The starting design was a 66-residue minibinder that lay along an exposed strand of its target, an acyl-CoA thioesterase from Actinomycetes.

Target: MTWTTTVHPWSYDFDYLGHLTAAVYPKAFEQARVEYLRGRWKTRSPAYVVAAHRMRYLREILEEDAPLQVVIRPVRLGRSSIDLAELLLDAKGTVCNRSEATLVAWDVEARGPRPLTAGERDALEDDVDHTPAPQPSAGSDPCRHTGDRNPL

Starting binder: SSYEVVLLFLPGANDEDYEELMSMAREVEETGSEEKLDKFFKKAQELADNFDGGPPVFLNFVFKLS

Structure prediction before any mutation:
Amino acid sequence: MTWTTTVHPWSYDFDYLGHLTAAVYPKAFEQARVEYLRGRWKTRSPAYVVAAHRMRYLREILEEDAPLQVVIRPVRLGRSSIDLAELLLDAKGTVCNRSEATLVAWDVEARGPRPLTAGERDALEDDVDHTPAPQPSAGSDPCRHTGDRNPL
Amino acid sequence: SSYEVVLLFLPGANDEDYEELMSMAREVEETGSEEKLDKFFKKAQELADNFDGGPPVFLNFVFKLS
Repeated sequence: MTWTTTVHPWSYDFDYLGHLTAAVYPKAFEQARVEYLRGRWKTRSPAYVVAAHRMRYLREILEEDAPLQVVIRPVRLGRSSIDLAELLLDAKGTVCNRSEATLVAWDVEARGPRPLTAGERDALEDDVDHTPAPQPSAGSDPCRHTGDRNPL
Repeated sequence: SSYEVVLLFLPGANDEDYEELMSMAREVEETGSEEKLDKFFKKAQELADNFDGGPPVFLNFVFKLS
């Protein structure tokens, strides 16, 4: 099951050429992750850090393409980590950015990583889809189409 | 062609894993290979889940894919 949220960029999130600035993309994903985990872990303050994040930029985003949607799907739970497949969509549902992130559960007092609790793991388990994001064949295709039938 | 941005904020890595990660990143840069980028990122994900007591790793990459 995929989870989605709507993102409304500010007019100041666009540069003088009318493009969504590079800094907005990781911010949109981070806001969505916080919302997702608030709901699943039933806490206002999910304790994690983003340890790894890759973003593939597929299409520029203009002001008229808003509002945007972020799609999140967990694909693997590790000992301390959560691997997410993520998409940023425009108002027409076009994939503009494809992302993967690894979140690491964080012990705020010890200021370091900790294992996921059983409750945290159980809350995410039914969401997990082990299907990896589509990738090019062994003969590489450096550009993935936004027409991927499985968004996650 | 496309590009990817990779942001790493790993809690820690020993010297051997750090050097392997950097070697993999150089190979991606030199080849533009998506397959090698996938392997590089998978290594980073493994370190995120199985970090050791080494120093934290903060790295940013922009890879142009061929």

The binder's first strand paired with the target's, forming backbone hydrogen bonds from Y3, V5, L7 and F9 to target Y57, M55, H53 and A51. Its second helix lay alongside, and binder E4, E34 and D38 formed salt bridges with a pair of target arginines, R54 and R56. All structures and binding changes here were computed, not measured in the lab.

## E34N

Binder E34, in the second helix, formed a salt bridge with target R56. With E34N, the binder ended up with worse predicted binding. Asparagine still hydrogen-bonded to R56, which suggests that the charge itself mattered.

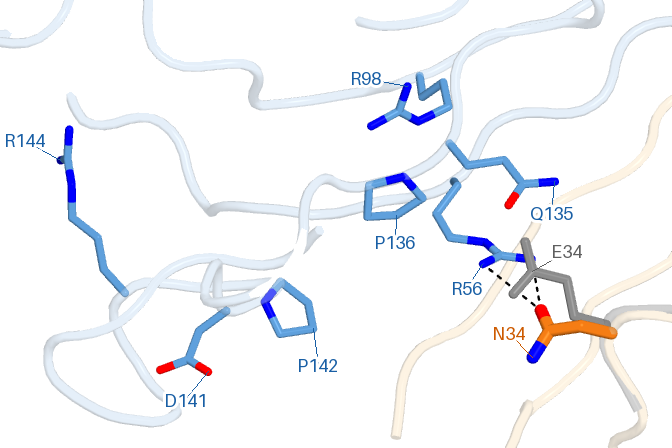
E34N near target R56, with the old side chain gray, the new one orange and target residues blue. In every panel, a dashed line is a polar contact in that particular model; the text follows the consensus of the predictions, so the two can differ.

## E4L/A48Y

On the binder's strand, E4 paired with both target arginines, while helical A48 only grazed target A51, T102 and V104. Introducing E4L/A48Y severely compromised the predicted affinity. The mutant could not be placed reliably, so lost charge and added bulk are only possible explanations.

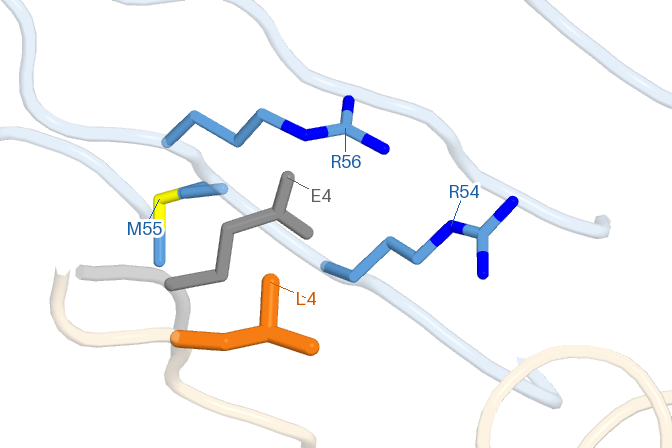
E4L with target R54, M55 and R56.

## F51L/G53S

In the loop after the helix, binder F51 rested on target P113, and G53 had no lasting contact. The F51L/G53S mutant was predicted to bind more strongly than the start and became the working design.

The binder shifted: L51 reached target V104 as well as P113, S53 brushed target residues 110–113, and D49 gained a salt bridge with target R76. The new seating may have helped, but neither replacement can be credited alone.

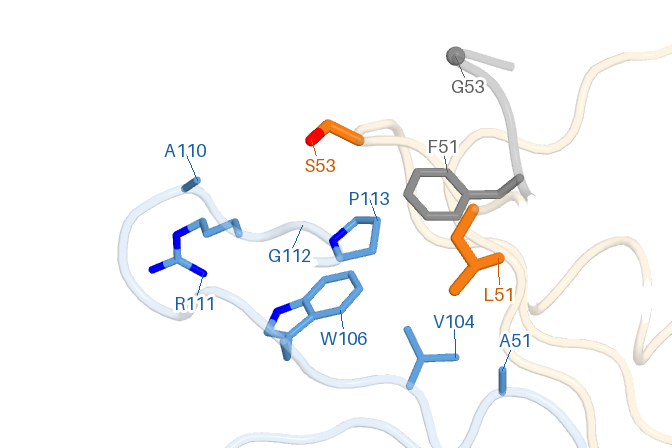
F51L/G53S with target V104, W106 and A110 through P113.

## E4D/E34K

Binder E4 and E34 both paired with target R56, and E4 also with R54. As for E4D/E34K, modelled binding ended up worse than the working design's. D4 kept both salt bridges, whereas K34 put a positive charge beside R56, making repulsion the likelier cause.

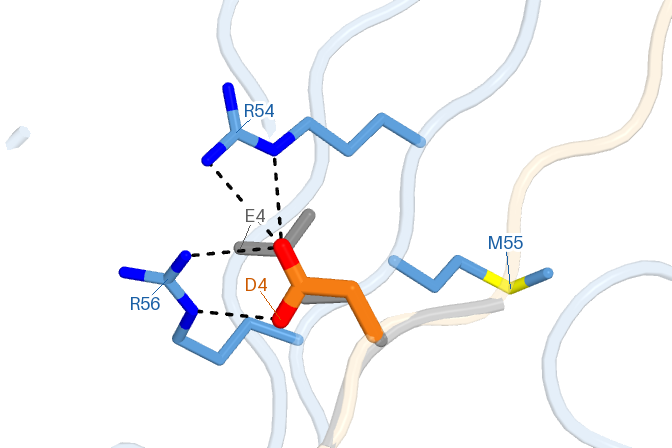
E4D beside target R54, M55 and R56.

## A48W

Binder A48 now sat against target T102. Introduced here, A48W gave a much lower predicted affinity. Tryptophan reached target V49, A51, V104, W106 and P113, but the binder moved, and its D49 lost target R76 and S81. The ring probably needed more room than the site offered.

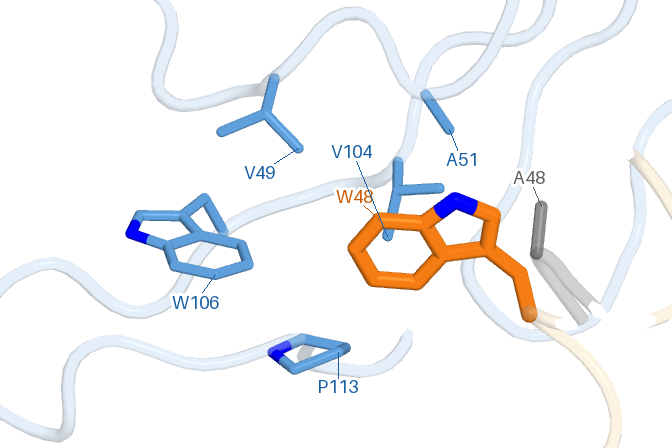
A48W with target V49, A51, V104, W106 and P113, the old binder overlaid on the new pose.

## S2G/L10Q

Flanking the binder's strand, S2 lightly touched target R56, and L10 target A51. The S2G/L10Q mutant was computed to bind far more weakly than the working design. G2 made no stable contact, Q10 still grazed A51, and binder L7 came away from target M55. These small changes do not readily explain the large drop.

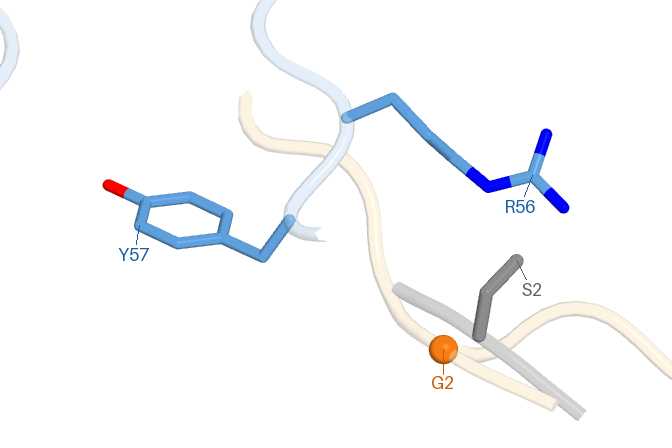
S2G near target R56 and Y57.

## E4D/A48L

Binder E4 bridged the target arginines, and A48 met target T102. With E4D/A48L, expected binding ended up far worse. D4 kept its salt bridges and L48 added target A51, but binder L51 lost target V104 and P113. Bulk at position 48 plausibly displaced the loop.

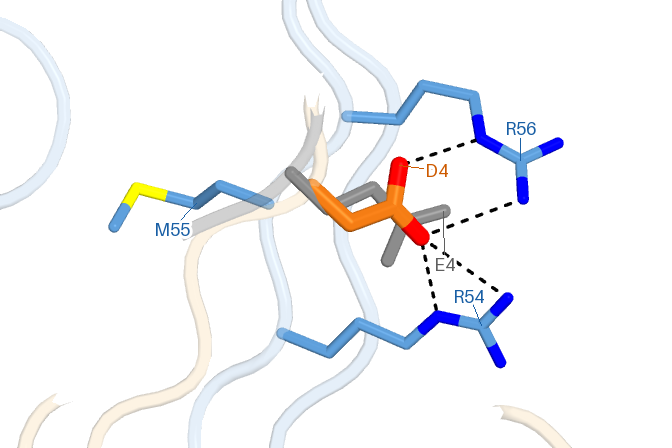
E4D alongside target R54 through R56.

## L37W

Binder L37, in the helix, only skimmed target R54. Introducing L37W sharply reduced the modelled affinity. Tryptophan lay against both target arginines, while binder E4 lost its salt bridge to R54 and its contact with target M55. The ring seems to have disrupted the charged cluster.

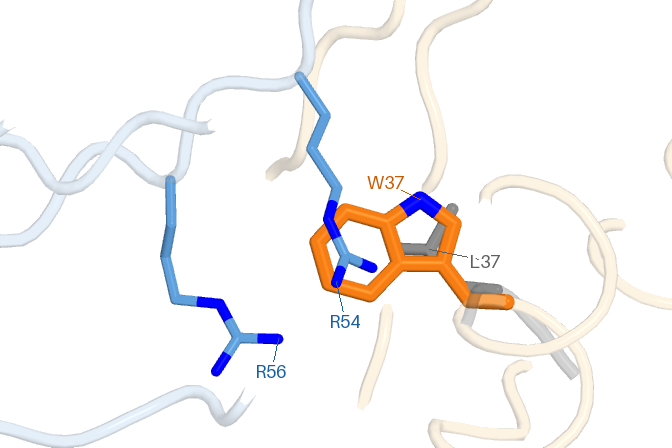
L37W with target R54 and R56.

## F41W

From the helix, binder F41 covered target A52, H53, R54 and E100. The F41W mutant was predicted to bind more strongly than the working design, and the replacement was kept. Tryptophan preserved those contacts and added a hydrogen bond to E100. Its ring NH, which phenylalanine lacks, likely suited this partly polar patch.

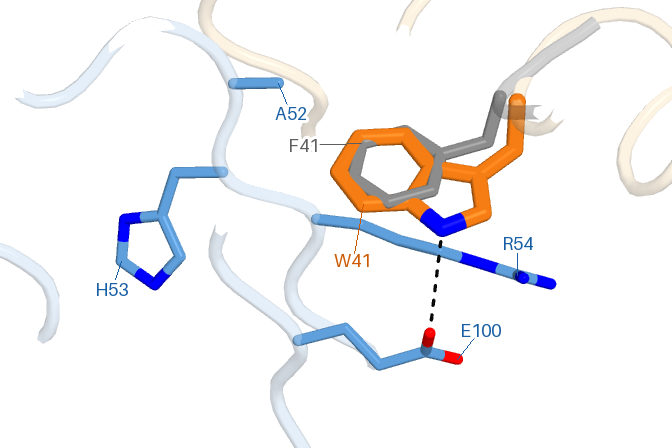
F41W with target A52, H53, R54 and E100.

## E34W/W41H

Binder E34 paired with target R56, while W41 spanned target A52, H53, R54 and E100. As for E34W/W41H, computed binding ended up far worse. W34 lay against R56 without a salt bridge, H41 engaged only R54, and binder D38 lost its bridge to R54. Lost charge pairing and reduced coverage may both have contributed.

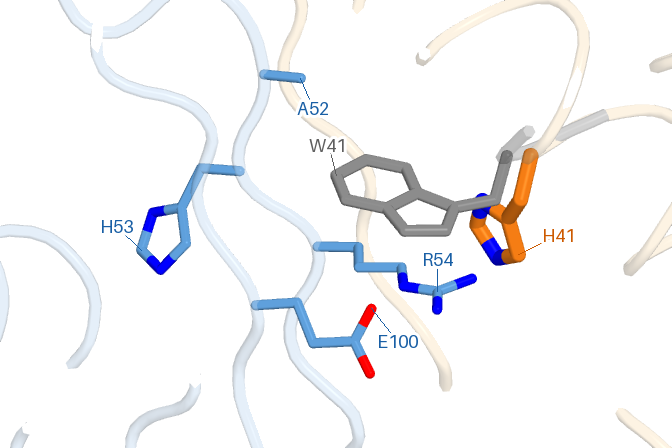
W41H beside target A52, H53, R54 and E100.

## L37E/Q45N

Binder L37 sat at the edge of target R54, and Q45 hydrogen-bonded to target T102. Together, L37E/Q45N gave a greatly compromised predicted affinity. No dependable model of the complex emerged, so contacts cannot explain the loss.

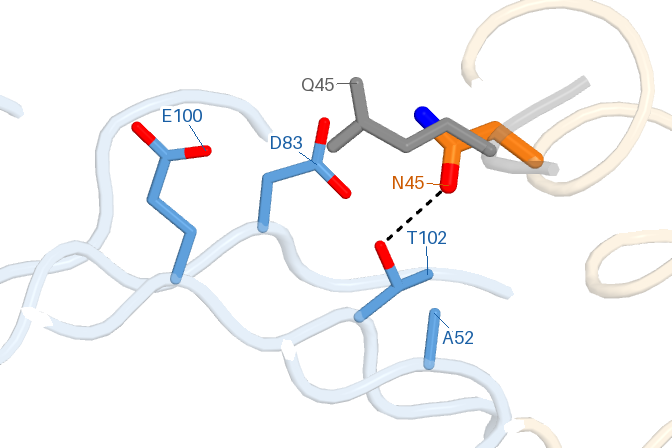
Q45N with target A52, D83, E100 and T102.

## E4S/V5K

Binder E4 held both target arginines, and V5 nestled against target M55 and Y57. The E4S/V5K mutant was expected to bind more weakly than the working design. Serine formed no salt bridges, and lysine kept the backbone hydrogen bond to M55 but lost the packing against it. Either loss could account for the decline.

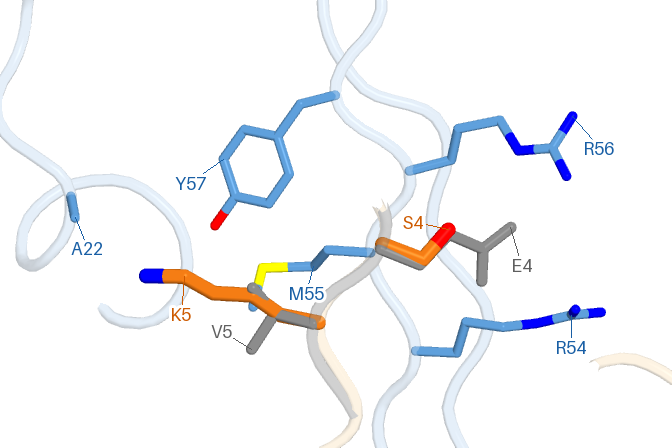
E4S/V5K with target R54 through Y57.

## E4M/L51M

Binder E4 paired with target R54 and R56, while L51 leaned on target V104 and P113. With E4M/L51M, predicted binding ended up worse. Both methionines preserved the packing, and M51 added target A51. The missing salt bridges at position 4 are therefore the likelier reason.

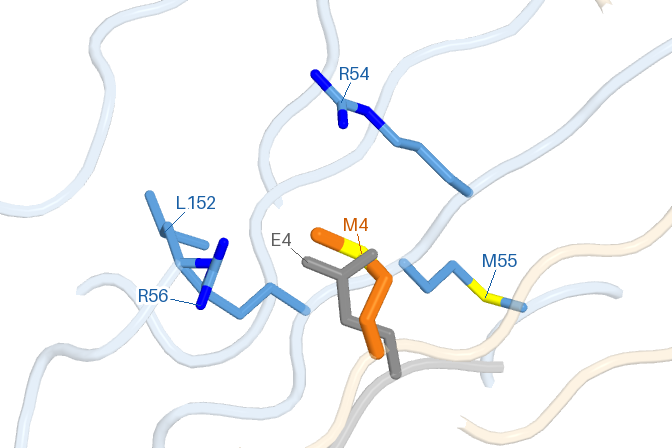
E4M near target R54, M55 and R56.

## A48I

Binder A48 still faced target T102. On its own, A48I gave a far lower computed affinity. Isoleucine added target A51 and A52, but binder L51 lost target V104 and P113. This echoed the mutant carrying A48L and again suggested crowding.

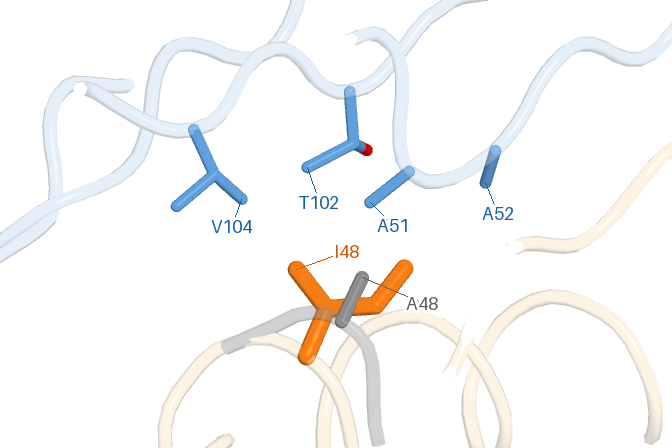
A48I with target A51, A52, T102 and V104.

## F9D/D49W

Binder F9 touched target V49 and paired by its backbone with target A51, while binder D49 bonded to target R76 and S81. The F9D/D49W mutant was modelled to bind more strongly and became the working design.

D9 kept the backbone bond. W49 lay against target R76 and D83 and hydrogen-bonded to D83, while binder L51 traded target P113 for A51. A broad ring against arginine may have outweighed the lost salt bridge, though the two replacements came together.

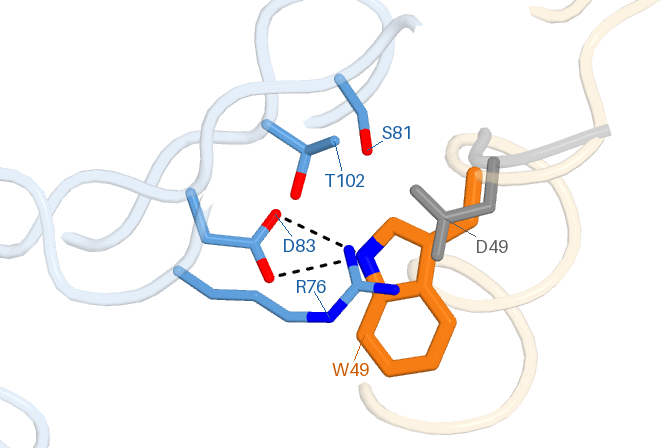
D49W with target R76, S81, D83 and T102.

## L7I/S53G

Binder L7 rested on target M55, and S53 brushed target R111 through P113. As for L7I/S53G, predicted binding ended up about the same, and neither replacement was kept. I7 retained its backbone bond to target H53 but lost M55, and G53 grazed only P113. Apparently neither old side chain was essential, unless opposing effects cancelled.

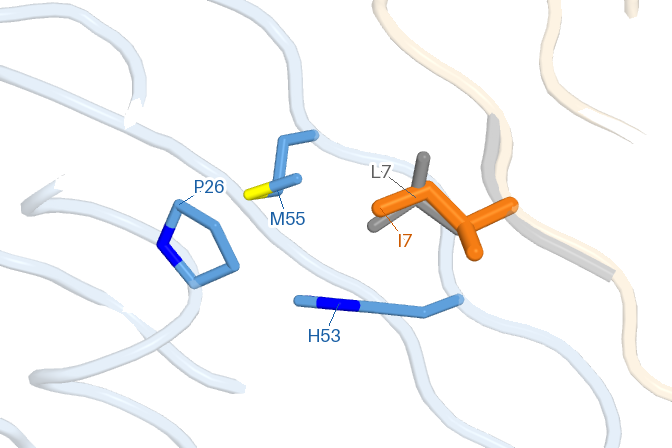
L7I with target P26, H53 and M55.

## L7I/W49D

Binder L7 contacted target M55, and W49 covered target R76 and D83. Introducing L7I/W49D lowered the expected affinity. I7 again lost M55, and D49 regained its bonds to target R76 and S81. Since L7I had been tolerated alongside S53G, removing tryptophan was the more probable cause.

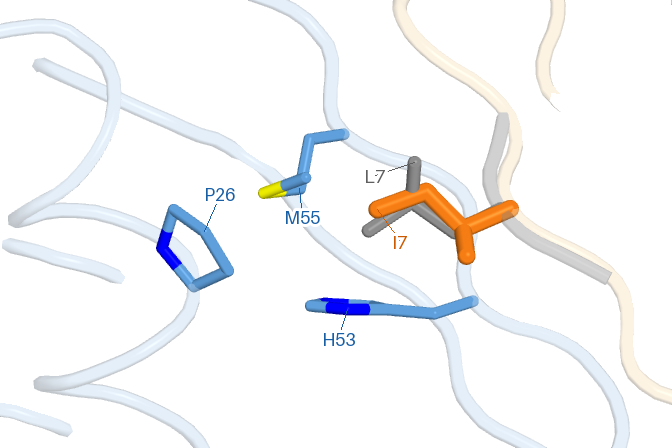
L7I beside target P26, H53 and M55.

## What this target wants

The best design carried F9D/F41W/D49W/F51L/G53S and was predicted to bind far better than the start, with a confidently modelled interface.

Final binder: SSYEVVLLDLPGANDEDYEELMSMAREVEETGSEEKLDKFWKKAQELAWNLDSGPPVFLNFVFKLS

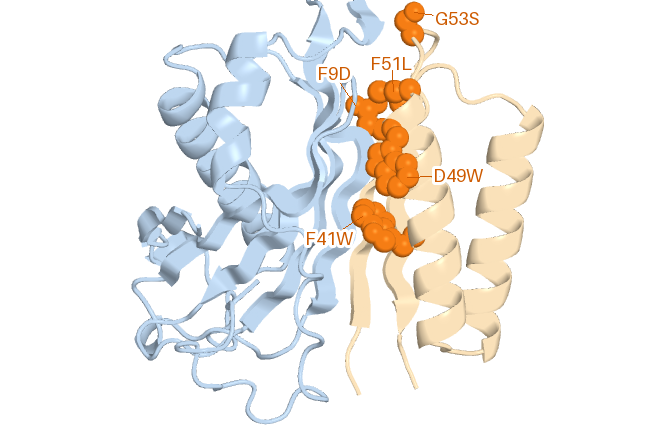
The final complex, with the target pale blue, the binder pale orange and side chains that differ from the start as orange spheres.

The predictions favor a binder strand that pairs with target A51 through Y57, using the backbone at binder positions 3, 5, 7 and 9. They favor acidic side chains at binder positions 4 and 34, facing the target arginines. Binder D38 and Q45 supplied further polar contacts, though neither was tested alone.

On the binder's helix, the predictions favor tryptophan at 41 and probably at 49, where it can both lie against a target arginine and donate a hydrogen bond to a target acid. Leucine at binder position 51, introduced with serine at 53, appears to suit the nonpolar surface around target V104.

Binder position 48 is best kept small, since every mutant that enlarged it was predicted to bind far worse. The predictions also disfavor removing or reversing the charges facing target R54 and R56, placing tryptophan at binder position 37, and the pairs S2G/L10Q and L37E/Q45N. A larger side chain often touched more of the target, but that seemed a poor trade when it pushed its neighbors out of place.